A binding site made mostly of loops poses an awkward chemical problem. On this superoxide dismutase [Cu-Zn], from an unclassified Candidatus Omnitrophota organism, oily side chains lie among charged groups and exposed backbone, and a binder has to make up for the water it displaces from each polar atom.

The target sequence: MKEQHTIMEHTSMMETETIEAKAQLRNNKGIEIGNVMFTQKDNGVEINVEVNNMPQGVYAFHIHENGLCDTPDYKSCGGHFNPFGKKHGFLNQEGPHAGDLPNIEVNSNGKGYMRVMTSRMTLRKGEMNSLFKEGGTAVILHQGPDDYISDPAGHGGARIACGIIEEMN

The starting binder, a 118-residue nanobody: QVQLVESGGGLVQAGGSLRLSCAASGSTKSISVGGWYRQAPGKQRDFLAVILNNGYINYADSVKGRFTISRDNAKNTAYLQMNSLKVEDTAVYYCAALEFGPGFKKYWGQGTQVTVSS

Modelled complex:
Amino acid sequence: MKEQHTIMEHTSMMETETIEAKAQLRNNKGIEIGNVMFTQKDNGVEINVEVNNMPQGVYAFHIHENGLCDTPDYKSCGGHFNPFGKKHGFLNQEGPHAGDLPNIEVNSNGKGYMRVMTSRMTLRKGEMNSLFKEGGTAVILHQGPDDYISDPAGHGGARIACGIIEEMN
Amino acid sequence: QVQLVESGGGLVQAGGSLRLSCAASGSTKSISVGGWYRQAPGKQRDFLAVILNNGYINYADSVKGRFTISRDNAKNTAYLQMNSLKVEDTAVYYCAALEFGPGFKKYWGQGTQVTVSS
Repeated sequence: MKEQHTIMEHTSMMETETIEAKAQLRNNKGIEIGNVMFTQKDNGVEINVEVNNMPQGVYAFHIHENGLCDTPDYKSCGGHFNPFGKKHGFLNQEGPHAGDLPNIEVNSNGKGYMRVMTSRMTLRKGEMNSLFKEGGTAVILHQGPDDYISDPAGHGGARIACGIIEEMN
Repeated sequence: QVQLVESGGGLVQAGGSLRLSCAASGSTKSISVGGWYRQAPGKQRDFLAVILNNGYINYADSVKGRFTISRDNAKNTAYLQMNSLKVEDTAVYYCAALEFGPGFKKYWGQGTQVTVSS
């Protein structure tokens, strides 16, 4: 009589699902000028930003509290994503907002890149600082630089491009 | 790792001038922005001025027109020129720097005392 060999249990515990999101940055004429990729890591979210066909300069870049991009002024996306009720700015002793991010520097070829990892937000649902909250979230590019100190928005100026942050399937 | 050291503080009569220096050492290539602050006894640390890597500058309203921030990249040193000093400018002055990378780091100097006498 042969006994059947049993059960090798390889569980899904050996592979964790990668959580990713994206946003396509469009100006108020609907022209795509960049993209943003979000990747959940153990200790935070990695954010990779590309912008193209922009004048050389330094541009403030933030996550905003509503996933809406109504033209022409993008006021529909609300203020900075700020679930913890802090002030604006990395140099502000009462800051930063969860949605505060480094400026994007655009070179003479009209291209800009920015990469950061931040623990102030998550792509995991059900947490207070989730980018997938009710009402969603958006990214905004501003016409001028964030000074990293001035509440509520760092004096970055007008909102010149917007992208809704969307889950990747 | 970055270290910031302020110098140039001291005693000065009202109406006088001082120039503060903030020398940065260590792994300074990753520093994105510099700033100046002050703290009077019993008060919170107040922002004074910021300078970004592209040369953008902003000042607190209380010092605009009297203080000038500048930077010498060859020496990894930021400066705060303080003119028309008032007794209420008496404080410990701190420089700060930001490092963006996989994480976020803020660096403070040890501070330099400025005392303005009437």

Every structure and binding outcome here was computed, and none was measured. Residues are numbered sequentially along each chain, without an antibody numbering scheme. Each variant was made from, and compared with, the best design up to that point, called the parent.

In silico, the first substitution, N to T at position 58 in CDR2, raised affinity for the target. The asparagine had made a hydrogen bond to the target's D147, and threonine kept such a bond while also packing against that residue. Threonine carries a hydroxyl and a methyl on one short branch, which probably let it add close contact without giving up the polar interaction. This variant became the parent.

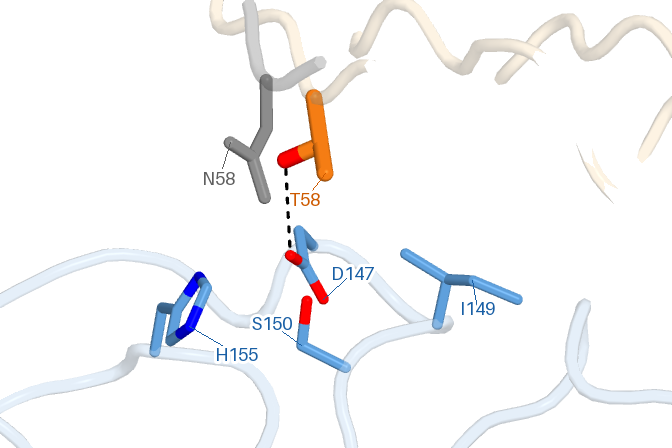
N to T at position 58, with the old side chain in gray, the new one in orange, and target residues D147, I149, S150 and H155 in blue. Throughout, dashed lines are the polar contacts of just the one model drawn; only those that persist from model to model count as bonds in the text.

The predicted binding outcome for P to Q at position 102, in CDR3, was a wash against the parent. The binder's P102 had formed a backbone-to-backbone hydrogen bond with the target's M117, whereas glutamine only grazed that residue. The contacts did not explain why losing the bond cost so little. Proline stayed.

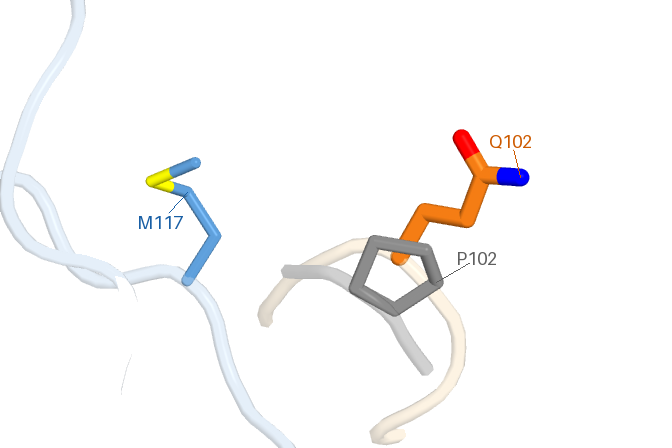
P to Q at binder position 102, beside the target's M117.

Much tighter binding was computed for F to I at position 104, also in CDR3. Phenylalanine had rested against the target's F90 and P102 (both chains had a proline with that number). Isoleucine kept those partners and also reached the target's V116, on a strand. A branched aliphatic group may have fitted this nonpolar patch better than a broad, flat ring. The substitution was carried forward alongside T58.

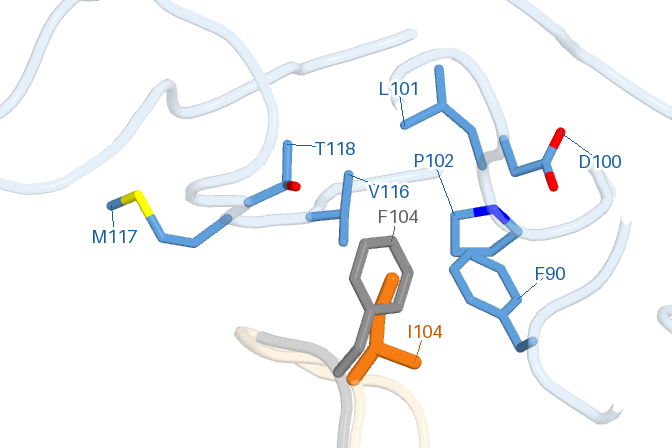
F to I at position 104, among target residues including F90, P102, V116 and M117.

In the model, L to M at position 98 in CDR3 lowered affinity. Leucine had nestled against the target's F90, L91 and Y148, and methionine met the same residues, so the contacts alone did not account for the drop. Possibly the more flexible, unbranched chain filled the space less snugly. The parent kept its leucine.

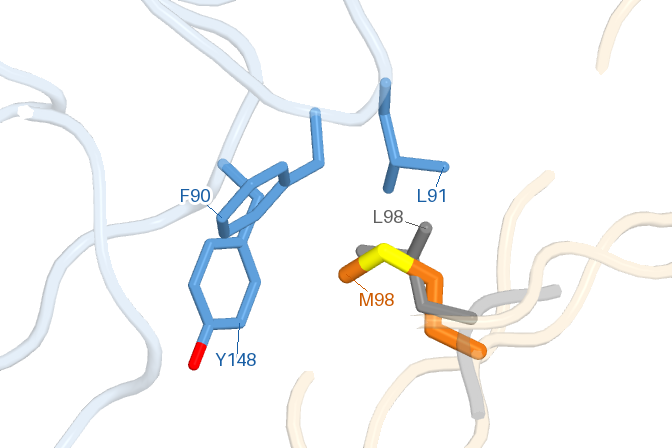
L to M at position 98, with the target's F90, L91 and Y148.

For L to F at position 98, the predicted result was a large loss of binding relative to the parent. The variant could not be placed reliably on the target, leaving no trustworthy contacts to compare with leucine's. A rigid ring may have been too bulky for the space by the target's F90, L91 and Y148, though that was only an inference. It was discarded.

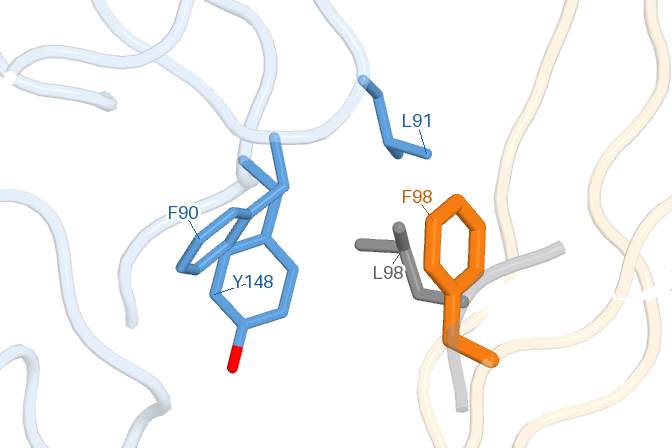
L to F at position 98, shown with target residues F90, L91 and Y148.

The calculation for I to D at position 104 gave far weaker binding. Aspartate still touched the target's F90 and formed a salt bridge with its R120, but gave up isoleucine's packing with target P102 and V116. Elsewhere, the binder's R45 gained a backbone hydrogen bond to target Q93, while the binder's P102 lost its bond to target M117. The new polar interactions apparently could not repay the lost packing and the cost of pulling a carboxylate out of water. I104 was retained.

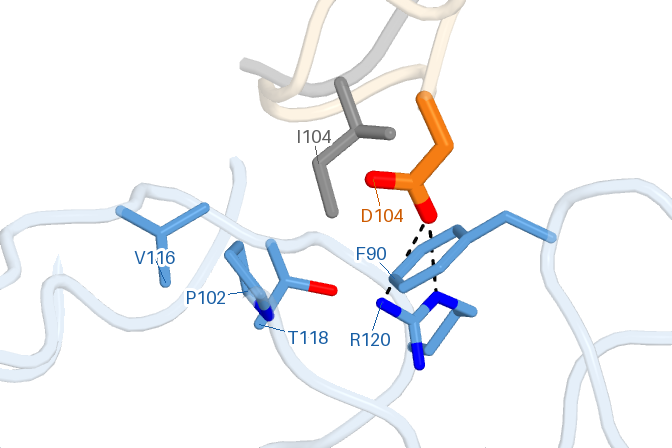
I to D at position 104, with the target's F90, P102, V116, T118 and R120.

In silico, N to G at position 54 in CDR2 left affinity about where it was. Asparagine had leaned on the target's V58, and glycine made no consistent contact. Its neighbours adjusted: the binder's Y56 moved from target D147 to V58, and its N53 gained a hydrogen bond to target E105. Farther away, binder R45 stopped packing against target Q93. These changes may have cancelled out, and the parent stood.

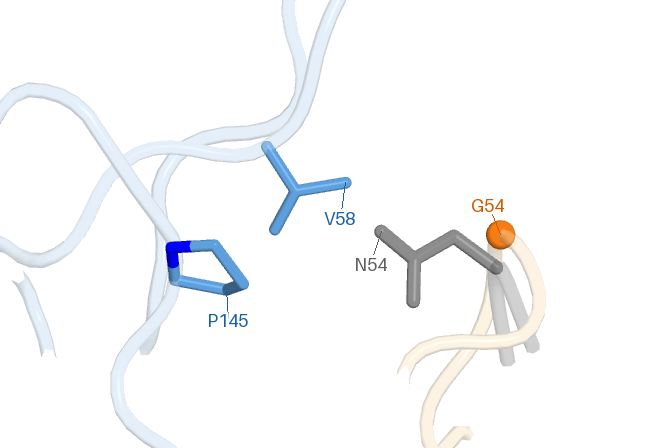
N to G at position 54, near the target's V58 and P145.

The expected binding outcome for V to A at position 33 in CDR1, together with K to L at position 106 in CDR3, was a gain over the parent. Valine had packed against the target's Y148, whereas alanine only brushed Y148 and L91. Lysine had hydrogen-bonded to the backbone of the target's F90, whereas leucine lay in faint contact with F90 and L91. Packing also lapsed between binder L52 and target P145, and between binder I104 and target P102.

These thinner contacts did not explain the improvement. Removing a charge beside a hydrophobic patch might have helped, but neither substitution was tested alone, so neither could take the credit. Both passed into the new parent.

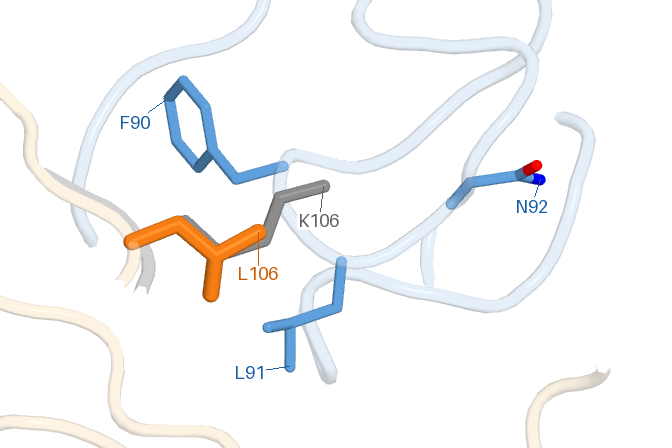
K to L at position 106, with the target's F90, L91 and N92.

Computed binding was essentially unaltered by P to G at binder position 102. Glycine preserved the backbone hydrogen bond to the target's M117, and the binder's A33 settled against target Y148. A bond between main-chain atoms needs no particular side chain, which fitted the indifference to proline's ring seen with glutamine too. The variant was not adopted.

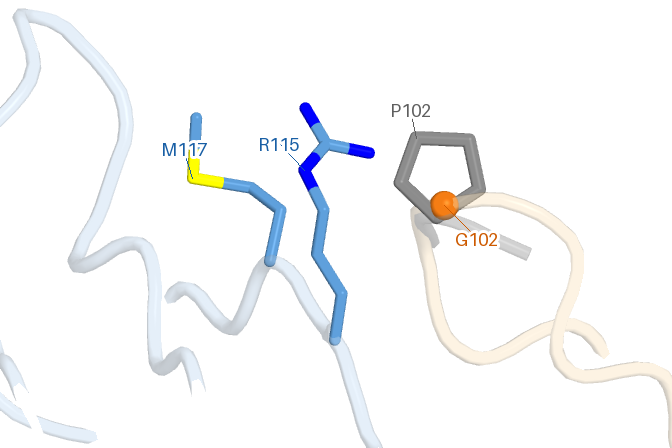
P to G at binder position 102, beside the target's R115 and M117.

As modelled, L to F at position 52 in CDR2 reduced affinity. Leucine had lain against the target's D147 and Y148; phenylalanine instead met V58, E105 and P145, and the binder shifted on the target. In the nanobody framework, Y37 traded its hydrogen bond to the backbone of target L91 for one to the backbone of D147. The binder's Y37 and R45 took over from its F47 in contacting target I149, and R45 left target Q93. Accommodating the ring seemed to have forced a poorer overall arrangement, and L52 was kept.

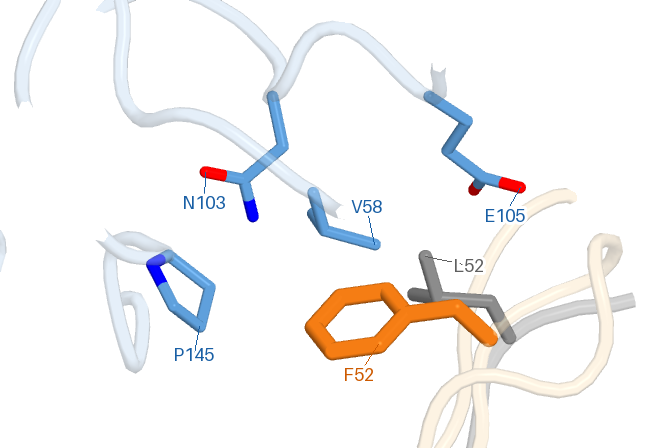
L to F at position 52, with the old binder laid onto the new pose and target residues V58, N103, E105 and P145 drawn.

Set against the parent, F to H at position 100 in CDR3 was a predicted loss for binding. Both rings contacted the target's F90, P102 and Y148, and the variant even added packing of binder A33 with target Y148 and of binder I104 with target P102. The likelier explanation was polarity, since histidine's ring nitrogens are costly to bury without hydrogen-bond partners. Phenylalanine remained.

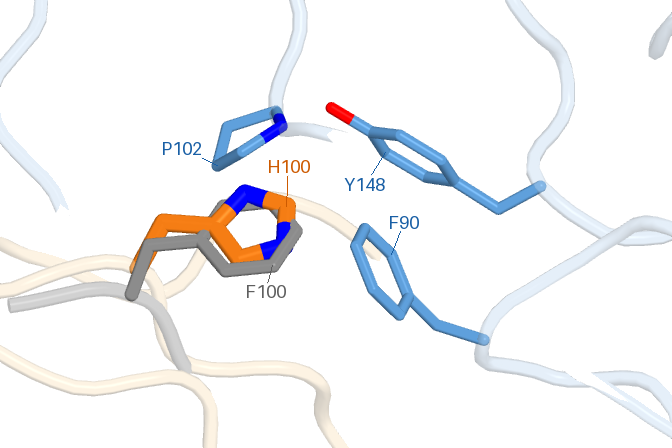
F to H at position 100, with the target's F90, P102 and Y148.

Roughly unchanged binding was computed for F to I at position 100. Isoleucine held on to the target's P102 and Y148 but no longer reached F90. Taken with the histidine result, this suggested that hydrophobic character mattered more here than an aromatic ring. The parent was not replaced.

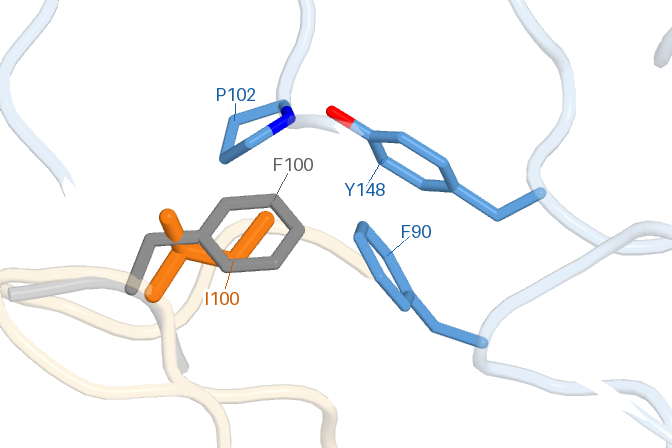
F to I at position 100, shown with target residues F90, P102 and Y148.

In silico, L to W at position 98 lowered affinity sharply. Tryptophan kept contact with the target's F90 and L91 but lost Y148, and the binder's L52 came away from target D147. With methionine worse and both aromatic residues far worse, this position appeared to need leucine's size and shape as well as its oiliness. L98 stayed in place.

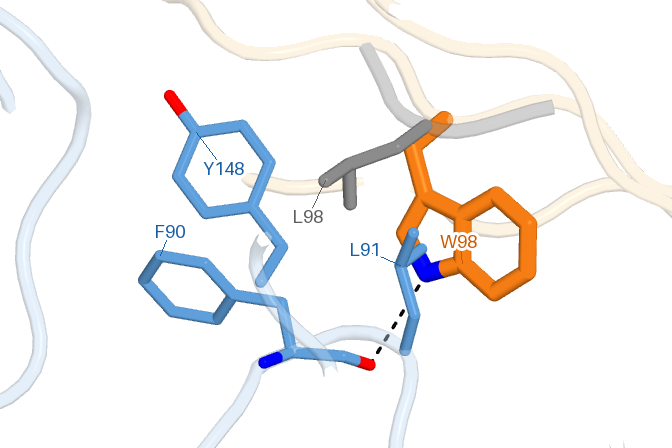
L to W at position 98, beside the target's F90, L91 and Y148.

The modelled outcome for P to G at binder position 102, combined with G to S at position 103, was a draw with the parent. The backbone hydrogen bond to the target's M117 survived, and serine, like the glycine before it, only skimmed that residue. Side chains along this stretch of CDR3 seemed to contribute little. Neither substitution was kept.

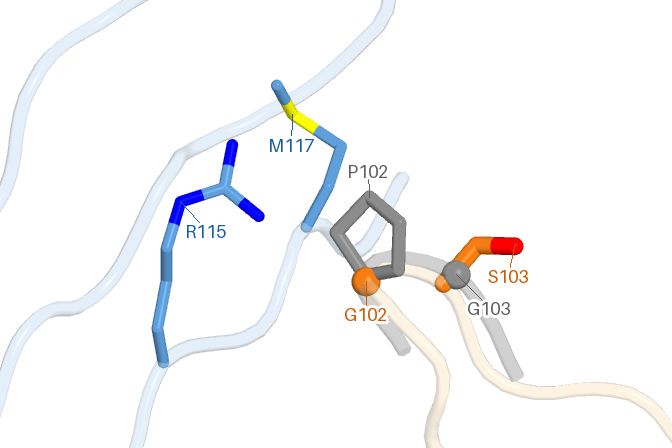
P to G at binder position 102 and G to S at position 103, with the target's R115 and M117.

The computation for L to A at position 106 returned weaker binding. Both residues made only glancing contact with the target's F90 and L91, so the direct contacts offered little explanation. Elsewhere, the binder's V50 switched from target L91 to I149, and its T58 lost contact with I149. Leucine's bulk may have sheltered the edge of the patch or helped to seat the loop. The parent was retained.

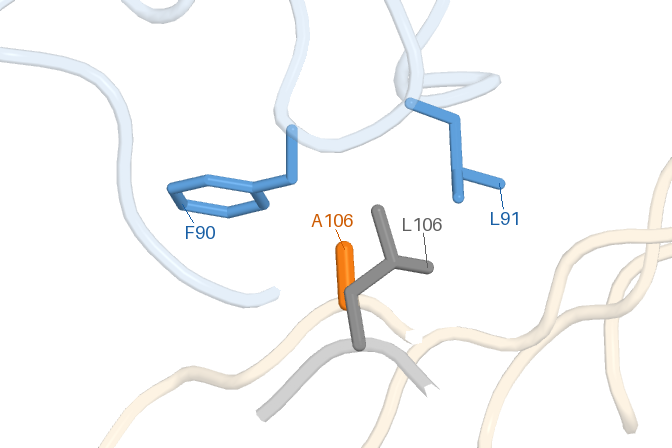
L to A at position 106, near the target's F90 and L91.

The best design overall therefore carried V to A at position 33, N to T at position 58, F to I at position 104 and K to L at position 106. It was predicted to bind far better than the starting nanobody, with a confidently modelled interface.

Its sequence: QVQLVESGGGLVQAGGSLRLSCAASGSTKSISAGGWYRQAPGKQRDFLAVILNNGYITYADSVKGRFTISRDNAKNTAYLQMNSLKVEDTAVYYCAALEFGPGIKLYWGQGTQVTVSS

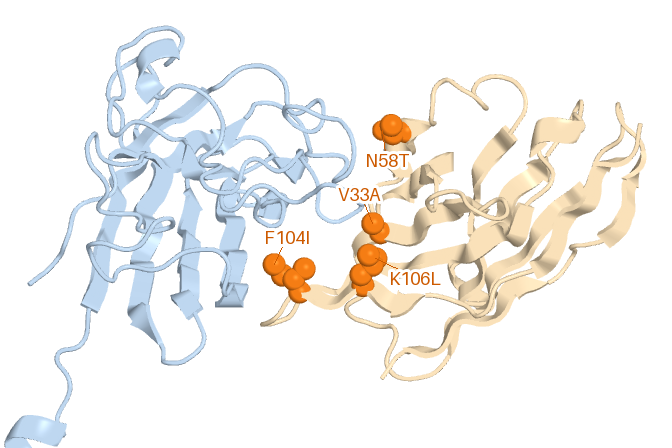
The whole final complex, with the target in pale blue, the binder in pale orange, and the side chains that differ from the start as orange spheres.

What the predictions favored for this target was well-fitted hydrophobic cover over its F90, L91, P102, V116 and Y148, supplied largely by CDR3. On the binder, that meant leucine at 98, a nonpolar residue such as phenylalanine or isoleucine at 100, and isoleucine at 104. Leucine was preferred to alanine at 106, while alanine at 33 was supported only in combination with that leucine. Along the target's D147 to I149 loop, the models favored leucine at binder position 52 and a threonine at 58 that could both hydrogen-bond and pack.

The framework also contributed, with binder Y37 bonding to the backbone of target L91, R45 meeting target Q93 and F47 covering target I149, although none of these was varied. Binder positions 54, 102 and 103 tolerated the substitutions tried. The predictions argued against aromatic bulk at 52 or 98, methionine at 98, a polar ring at 100, and a negative charge at 104, even with a salt bridge on offer.